Designing a nanobody against a Clp ATPase C-terminal domain

How does a binder grip a surface where charged side chains lie among hydrophobic ones? Burying a charge costs it favorable contacts with water, while covering a nonpolar patch calls for a matching shape. Our target, a Clp ATPase C-terminal domain-containing protein from Pentapetalae, poses both problems.

Target sequence: MNRIDEYIVFQPLDLKAISKIVEFQMGRVKKMLEQKKMNLEYTKEALDLLAQLGFDPNNGARPVKRVIQEIVKKEISLKLLKGEFAEEDTILLDVDQTNNKLVIKKLEIDNAQVEEMVA

Starting nanobody, numbered sequentially along its chain: EVQLVESGGGLVEAGGSLRLSCVASGLSISDYAMAWFRQVPGQEREFVSHISLGSGNTYYADSVKGRFTISRDNAKNAMYLQMNELKPDDTAVYYCAANNRGIFIRPRLRDADFWGQGTQVTVSS

The predicted pose of the binder on its target:
């Protein structure tokens, strides 16, 4: 039994440490999607939300790996089955600020100048 | 105070090369997505290239693909644009930009939170 591991378990994990774990796990998702000829991108807000979900003290420490499996990998797989993405597409993870929910959509990069209409 | 300072512009013959630099102060580029835009007088500023923060993926406008290469050096707090096989149509003021989101989702002027003052690139035929 490793005393350092036990000591870490007894102290609250900070969001910085969890955020690094999220970044590492997202890098693995990116590499998995690259094998399928797809790219992965994510906003800072999406990483922050995933870190918060993995650091919910009311439900104990939820493993970040499980959060990414359930919320990220599963949802991407479902959208792939629905035909929402094709080879060479970039999948974007963002946050719906109104509902504080992860959004998974196609990143649209058409040409050099695309004006986004303000709704 | 955040400052982005471009350098490396100048006059070059068609087919030549230039390397632009963007050095940041007041922010760490390791926390931002970084981009290059360019502007010809009388036209809107247009996207050239960006590099995302998290994934590190690079993106290019179709007009510069295969000729331009964006890179960053976090230790020097600098971003670069290597421009090869320059054409007269590449003549413009080139701007460095940064955003807080970590990616330029649709690389548009509104996606940038910070701008540099620009460096002139002139490509003669």
């Amino acid at each position: 039994m490793n005393r350092i591991d036990e000591y870490i378990v007894f102290q609250p994990l900070d969001l910085k440490a969890i955020s690094k774990i999220v970044e590492f796990q997202m890098g693995r998702v990116k590499k998995m999607l690259e094998q399928k000829k797809m790219n992965l991108e994510y906003t800072k807000e999406a990483l922050d939300l995933l870190a918060q979900l993995g650091f919910d003290p009311n439900n104990g420490a939820r493993p970040v790996k499980r959060v990414i499996q359930e919320i990220v990998k599963k949802e991407i797989s479902l959208k792939l089955l629905k035909g929402e993405f094709a080879e060479e597409d970039t999948i974007l993870l963002d946050v719906d600020q109104t509902n504080n929910k992860l959004v998974i959509k196609k990143l649209e990069i058409d040409n050099a100048q695309v004006e986004e209409m303000v709704a | 105070e955040v400052q982005l300072v471009e350098s490396g512009g100048g006059l070059v013959e068609a087919g030549g090369s230039l390397r632009l630099s963007c050095v940041a102060s007041g922010l760490s580029i390791s926390d931002y997505a970084m981009a290059w835009f360019r502007q010809v007088p009388g036209q809107e500023r247009e996207f050239v290239s960006h590099i995302s923060l998290g994934s590190g993926n690079t993106y290019y406008a179709d007009s510069v693909k295969g000729r331009f290469t964006i890179s960053r050096d976090n230790a020097k707090n600098a971003m670069y644009l290597q421009m090869n096989e320059l054409k007269p149509d590449d003549t413009a003021v080139y701007y460095c930009a940064a955003n807080n989101r970590g990616i330029f989702i649709r690389p548009r002027l509104r996606d940038a939170d910070f701008w540099g003052q620009g460096t002139q690139v002139t490509v003669s035929s």

None of these binders has been made or assayed; all structures and binding effects are computed. Each mutant is compared with the parent sequence, the best design up to that point. Substitutions are always in the binder.

Q: Binder Gly54, in CDR2, only grazes target Tyr42. If we make G54F, do we lose affinity?

A: No, we are predicted to gain it, and G54F enters the parent sequence. Phe54 rests against target Glu23, Tyr42, Lys44 and Leu47, probably covering nonpolar surface that glycine leaves exposed.

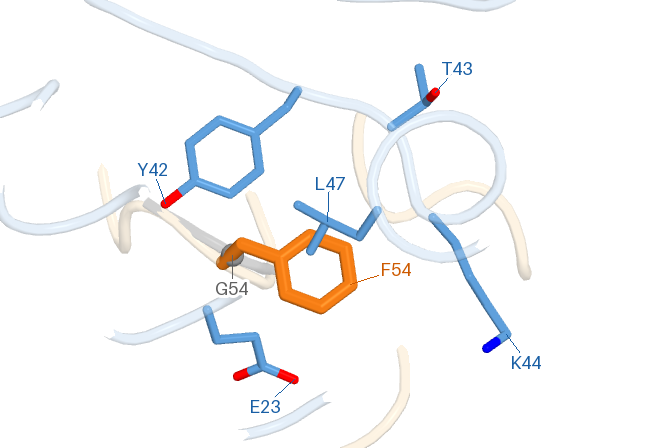
G54F beside target Glu23, Tyr42, Lys44 and Leu47, with the old residue gray, the new orange and the target blue. These views use one predicted model apiece and draw its polar contacts as dashes; a bond that most other predictions lack is treated as absent in the text.

Q: Binder Ile103, in CDR3, leans on target Glu41. Up, down or flat: how does I103V affect binding?

A: Up, by prediction, and we keep it. Val103 touches target Glu41 and Thr43, and the backbone of binder Asp31 gains a hydrogen bond to target Lys44. The shorter side chain may let the loops settle better.

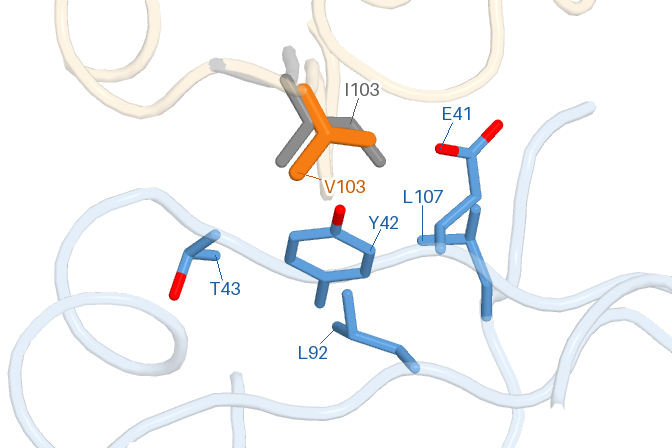
I103V near target Glu41, Thr43 and Leu92.

Q: Binder Ser55 touches target Lys30 and hydrogen-bonds to Glu41, while binder Asp111 has no lasting contact. How would a mutant carrying S55T and D111E fare?

A: Likely better than the parent sequence, so both carry forward. Thr55 keeps serine's contacts and adds packing against target Glu41 and Tyr42; binder Glu111 stays unengaged. The pose shifts: binder Asn57 gains a hydrogen bond to the target Leu40 backbone, while binder Asp31 and Asn100 lose theirs to target Lys44. The added methyl may help, but neither substitution is tried alone.

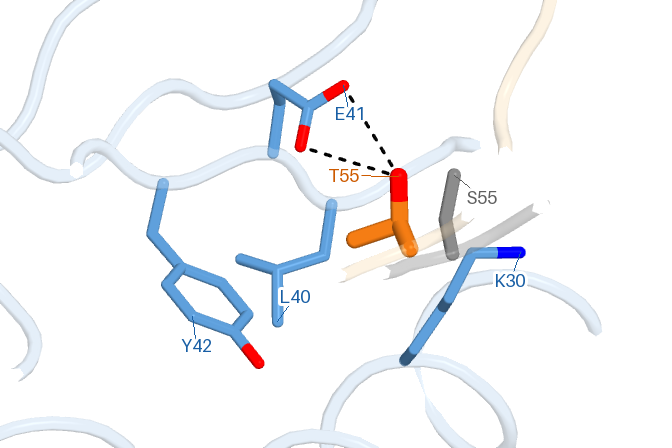
S55T near target Lys30, Glu41 and Tyr42.

Q: Binder Thr55 contacts target Lys30, Glu41 and Tyr42, and binder Arg101 shares a backbone hydrogen bond with target Lys44. If we make T55E and R101W, do we lose affinity?

A: Yes, predicted affinity falls, and the parent sequence stands. Trp101 preserves the backbone bond. Salt bridges join Glu55 to target Lys30 and binder Arg108 to target Glu45, but threonine's hydrogen bond to target Glu41 disappears. Replacing a donor with an acid there may outweigh those gains, though tryptophan could share the blame.

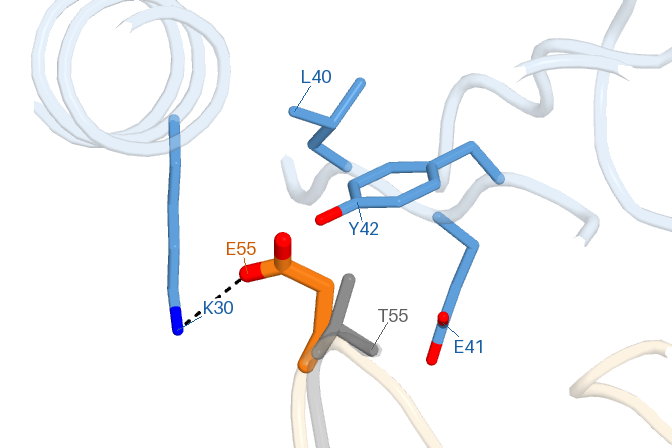
T55E near target Lys30, Glu41 and Tyr42.

Q: Binder Asn57 hydrogen-bonds to target Lys30, Glu41 and the Leu40 backbone. Binder Tyr59 also bonds to target Glu41 and covers Leu107 and Ile109. Does N57Y with Y59N send binding up, down or leave it flat?

A: Far down in the prediction, so neither is kept. Tyr57 merely rests on target Glu41, and Asn59 on target Ile109. Losing the hydrogen bonds of both positions together is the likely cost.

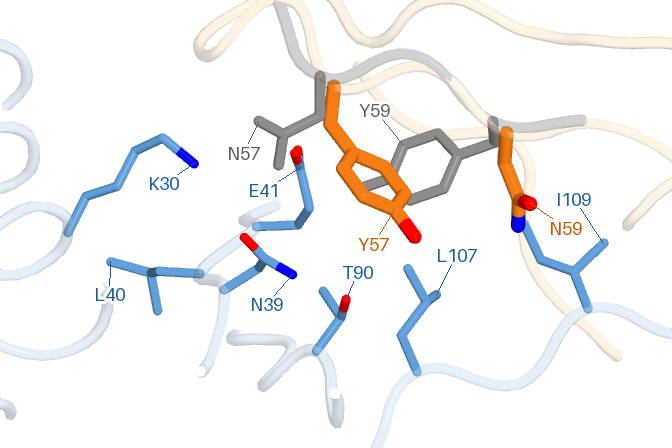
N57Y and Y59N near target Lys30, Leu40, Glu41 and Ile109.

Q: Binder Phe54 lies against target Glu23, Tyr42, Thr43, Lys44 and Leu47. Were the binder to carry F54L, how would it fare?

A: Likely on par with the parent sequence, which retains phenylalanine. Leu54 still reaches target Tyr42 and Leu47, and binder Leu53 picks up target Lys44. Hydrophobic cover seems to matter more than aromaticity.

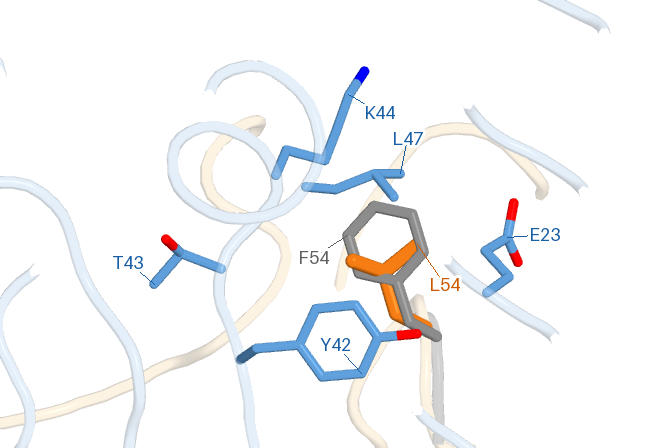
F54L near target Tyr42, Lys44 and Leu47.

Q: Binder Phe54 covers that same patch, and binder Thr55 bonds to target Glu41. If we make F54E and T55Y, do we lose affinity?

A: Yes, computed affinity falls sharply, and both are dropped. Glu54 touches target Tyr42 but sits near the negative Glu23. Tyr55 meets target Lys30, Leu40 and Tyr42 without bonding to Glu41. Repulsion, lost cover and the missing bond may all contribute, despite new contacts from binder Tyr59 and Arg108.

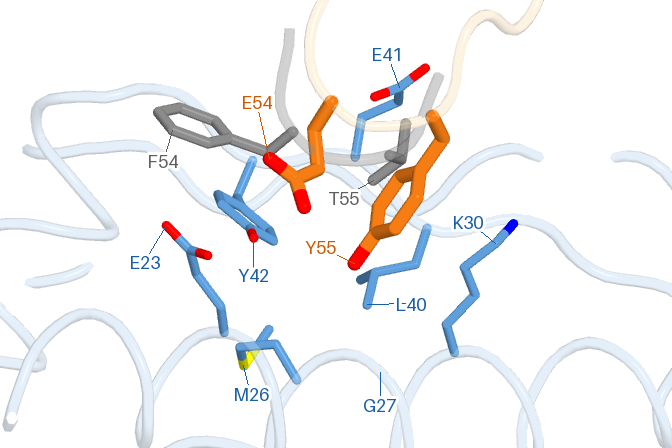
F54E and T55Y near target Glu23, Lys30, Glu41 and Tyr42.

Q: Binder Ser52 hydrogen-bonds to target Glu41, and binder Leu109 just brushes target Asp110. Up, down or flat for S52V with L109I?

A: Down, by prediction, so we keep neither. Binder Ile109 meets the target's own Ile109. Val52 touches target Glu41 but has no hydroxyl to offer it, and binder Asn57 loses its bond to target Leu40. These polar losses are a plausible cause.

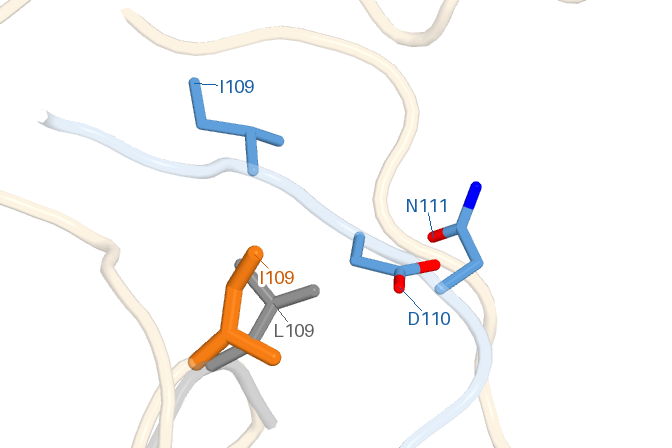
L109I near target Ile109, Asp110 and Asn111.

Q: Binder Ile105 sits on target Leu92 and Leu107, and binder Arg106 forms a salt bridge with target Asp110. How would a mutant with I105Y and R106T fare?

A: Likely better, and it becomes the parent sequence. Tyr105 contacts target Thr43 and Leu92 and hydrogen-bonds to Asp94. Thr106 bonds to the backbones of target Glu108 and Asp110 and touches Gln113. Together, these contacts seem to more than repay the lost salt bridge.

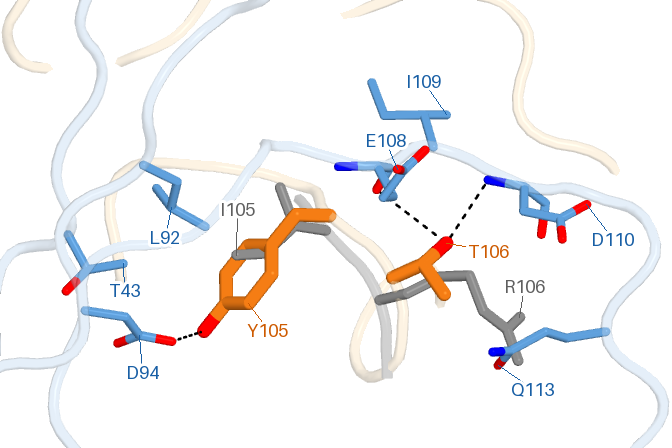
I105Y and R106T near target Leu92, Asp94, Glu108 and Asp110.

Q: Binder Asn57 bonds to target Leu40 and Glu41, while binder Arg101 holds the target Lys44 backbone and touches Glu45. If we make N57S and R101N, do we lose affinity?

A: No, modelled affinity holds, and the parent sequence is unchanged. Ser57 scarcely reaches the target, but Asn101 keeps the backbone bond and adds hydrogen bonds to target Lys44 and Glu45. Gains and losses may cancel.

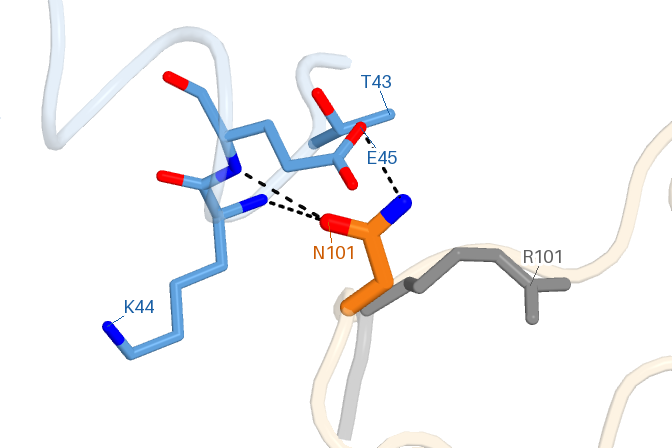
R101N near target Thr43, Lys44 and Glu45.

Q: Binder Arg110 hydrogen-bonds to the backbone of target Asn111. Up, down or flat: what does R110K do to binding?

A: Flat, as computed, so arginine stays. The lysine finds no stable partner, suggesting that this bond contributes little.

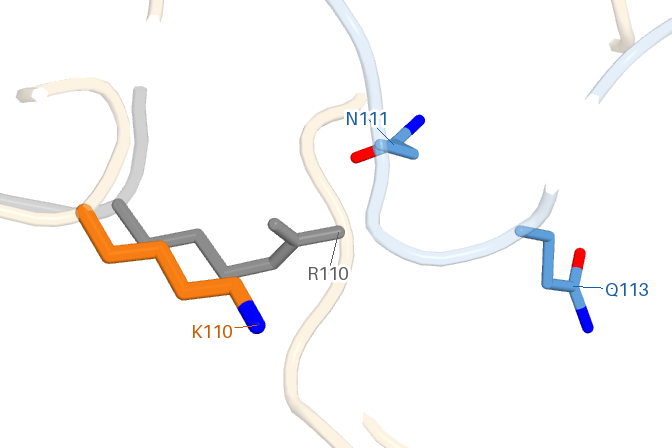
R110K near target Asn111 and Gln113.

Q: Binder Tyr59 bonds to target Glu41, and binder Arg110 to target Asn111. Were the binder to carry Y59H and R110Q, how would it fare?

A: Likely level with the parent sequence, which stands. Gln110 makes no lasting contact, while His59 keeps the bond to target Glu41 and touches Ile109, apparently standing in for tyrosine.

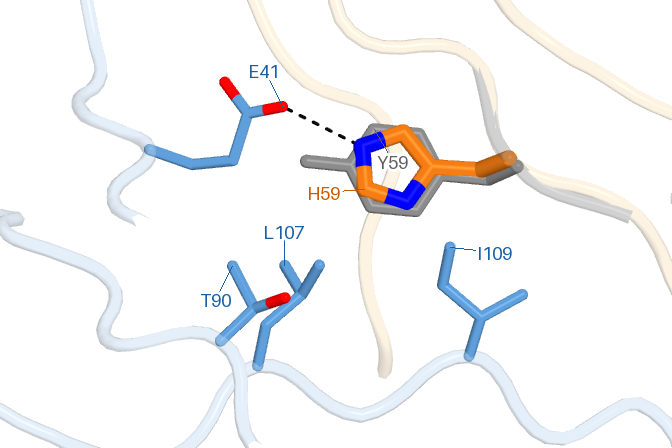
Y59H near target Glu41, Leu107 and Ile109.

Q: Binder Tyr59 offers its hydroxyl to target Glu41 and lies against Leu107 and Ile109. If we make Y59F, do we lose affinity?

A: No, expected affinity is about equal, and tyrosine stays. Phe59 nestles against target Glu41, Thr90, Leu107 and Ile109. The hydroxyl appears dispensable, perhaps because extra packing compensates.

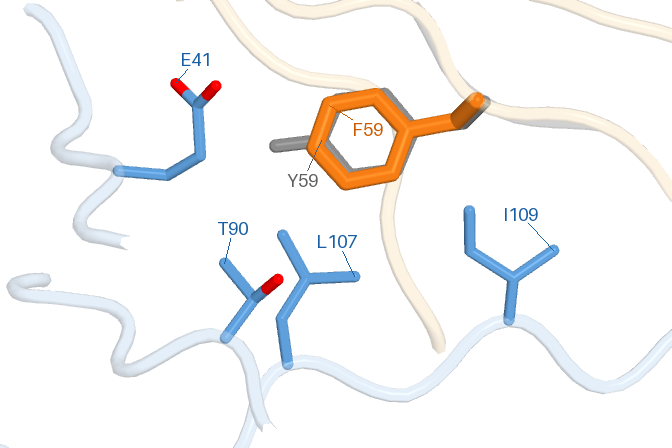
Y59F near target Glu41, Thr90, Leu107 and Ile109.

Q: Binder Thr55 bonds to target Glu41 beside Lys30, and binder Leu109 touches target Ile109. Up, down or flat for T55R with L109F?

A: Down, in the model, and both are discarded. Phe109 contacts target Ile109 and Asp110. Arg55 loses the hydrogen bond and brings positive charge near target Lys30, while binder Asn57 releases target Leu40. Arginine is the likelier culprit, though its effect is not isolated.

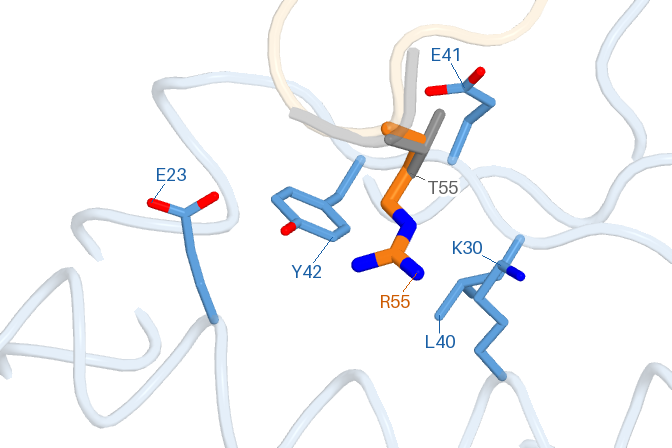
T55R near target Lys30, Glu41 and Tyr42.

Q: Binder Tyr59 contacts target Glu41, Leu107 and Ile109, and binder Arg101 contacts target Lys44 and Glu45. How would a mutant with Y59K and R101K fare?

A: Likely on par, so neither is adopted. Lys59 hydrogen-bonds to target Thr90 and still touches Ile109. Lys101 keeps the bond to target Lys44, presumably because it needs only backbone atoms.

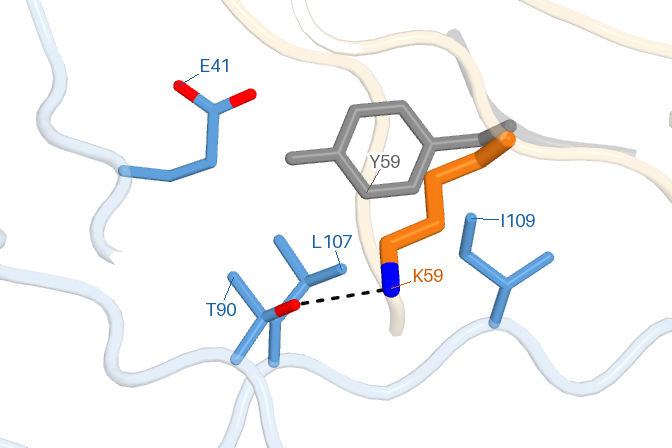
Y59K near target Glu41, Thr90 and Ile109.

The best design carries G54F, S55T, I103V, I105Y, R106T and D111E. It is predicted to bind far better than the start, with a confidently modelled interface.

Final sequence: EVQLVESGGGLVEAGGSLRLSCVASGLSISDYAMAWFRQVPGQEREFVSHISLFTGNTYYADSVKGRFTISRDNAKNAMYLQMNELKPDDTAVYYCAANNRGVFYTPRLREADFWGQGTQVTVSS

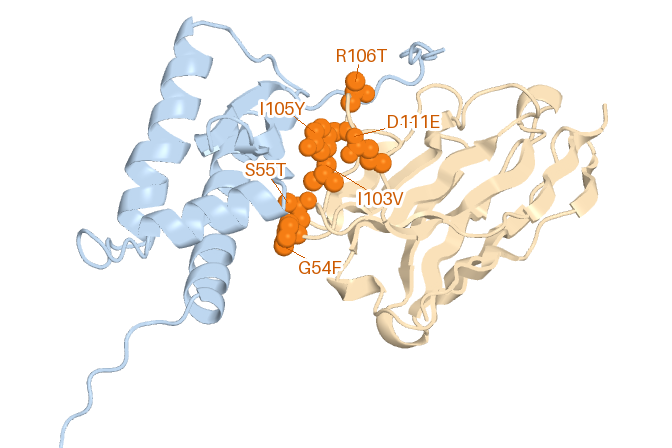
The final complex, with the target pale blue, the binder pale orange and side chains that differ from the start as orange spheres.

What does this target want? In the binder's CDR2, the predictions favor a hydrophobic residue at 54, phenylalanine or leucine, over target Tyr42 and Leu47, and compact hydrogen-bond donors at 52, 55 and 57 around target Glu41. In CDR3 they favor valine at 103 and the pairing of Tyr105 with Thr106, which reach target Asp94 and the backbone of the loop around Glu108. Binder positions 59 and 110 look tolerant, and 101 keeps its backbone bond with every side chain tried.

The warnings come from paired substitutions and are less certain. The predictions disfavor an acid at binder position 54, a bulky or charged residue at 55, and changes that strip hydrogen bonds from several of the binder residues around target Leu40 and Glu41 at once.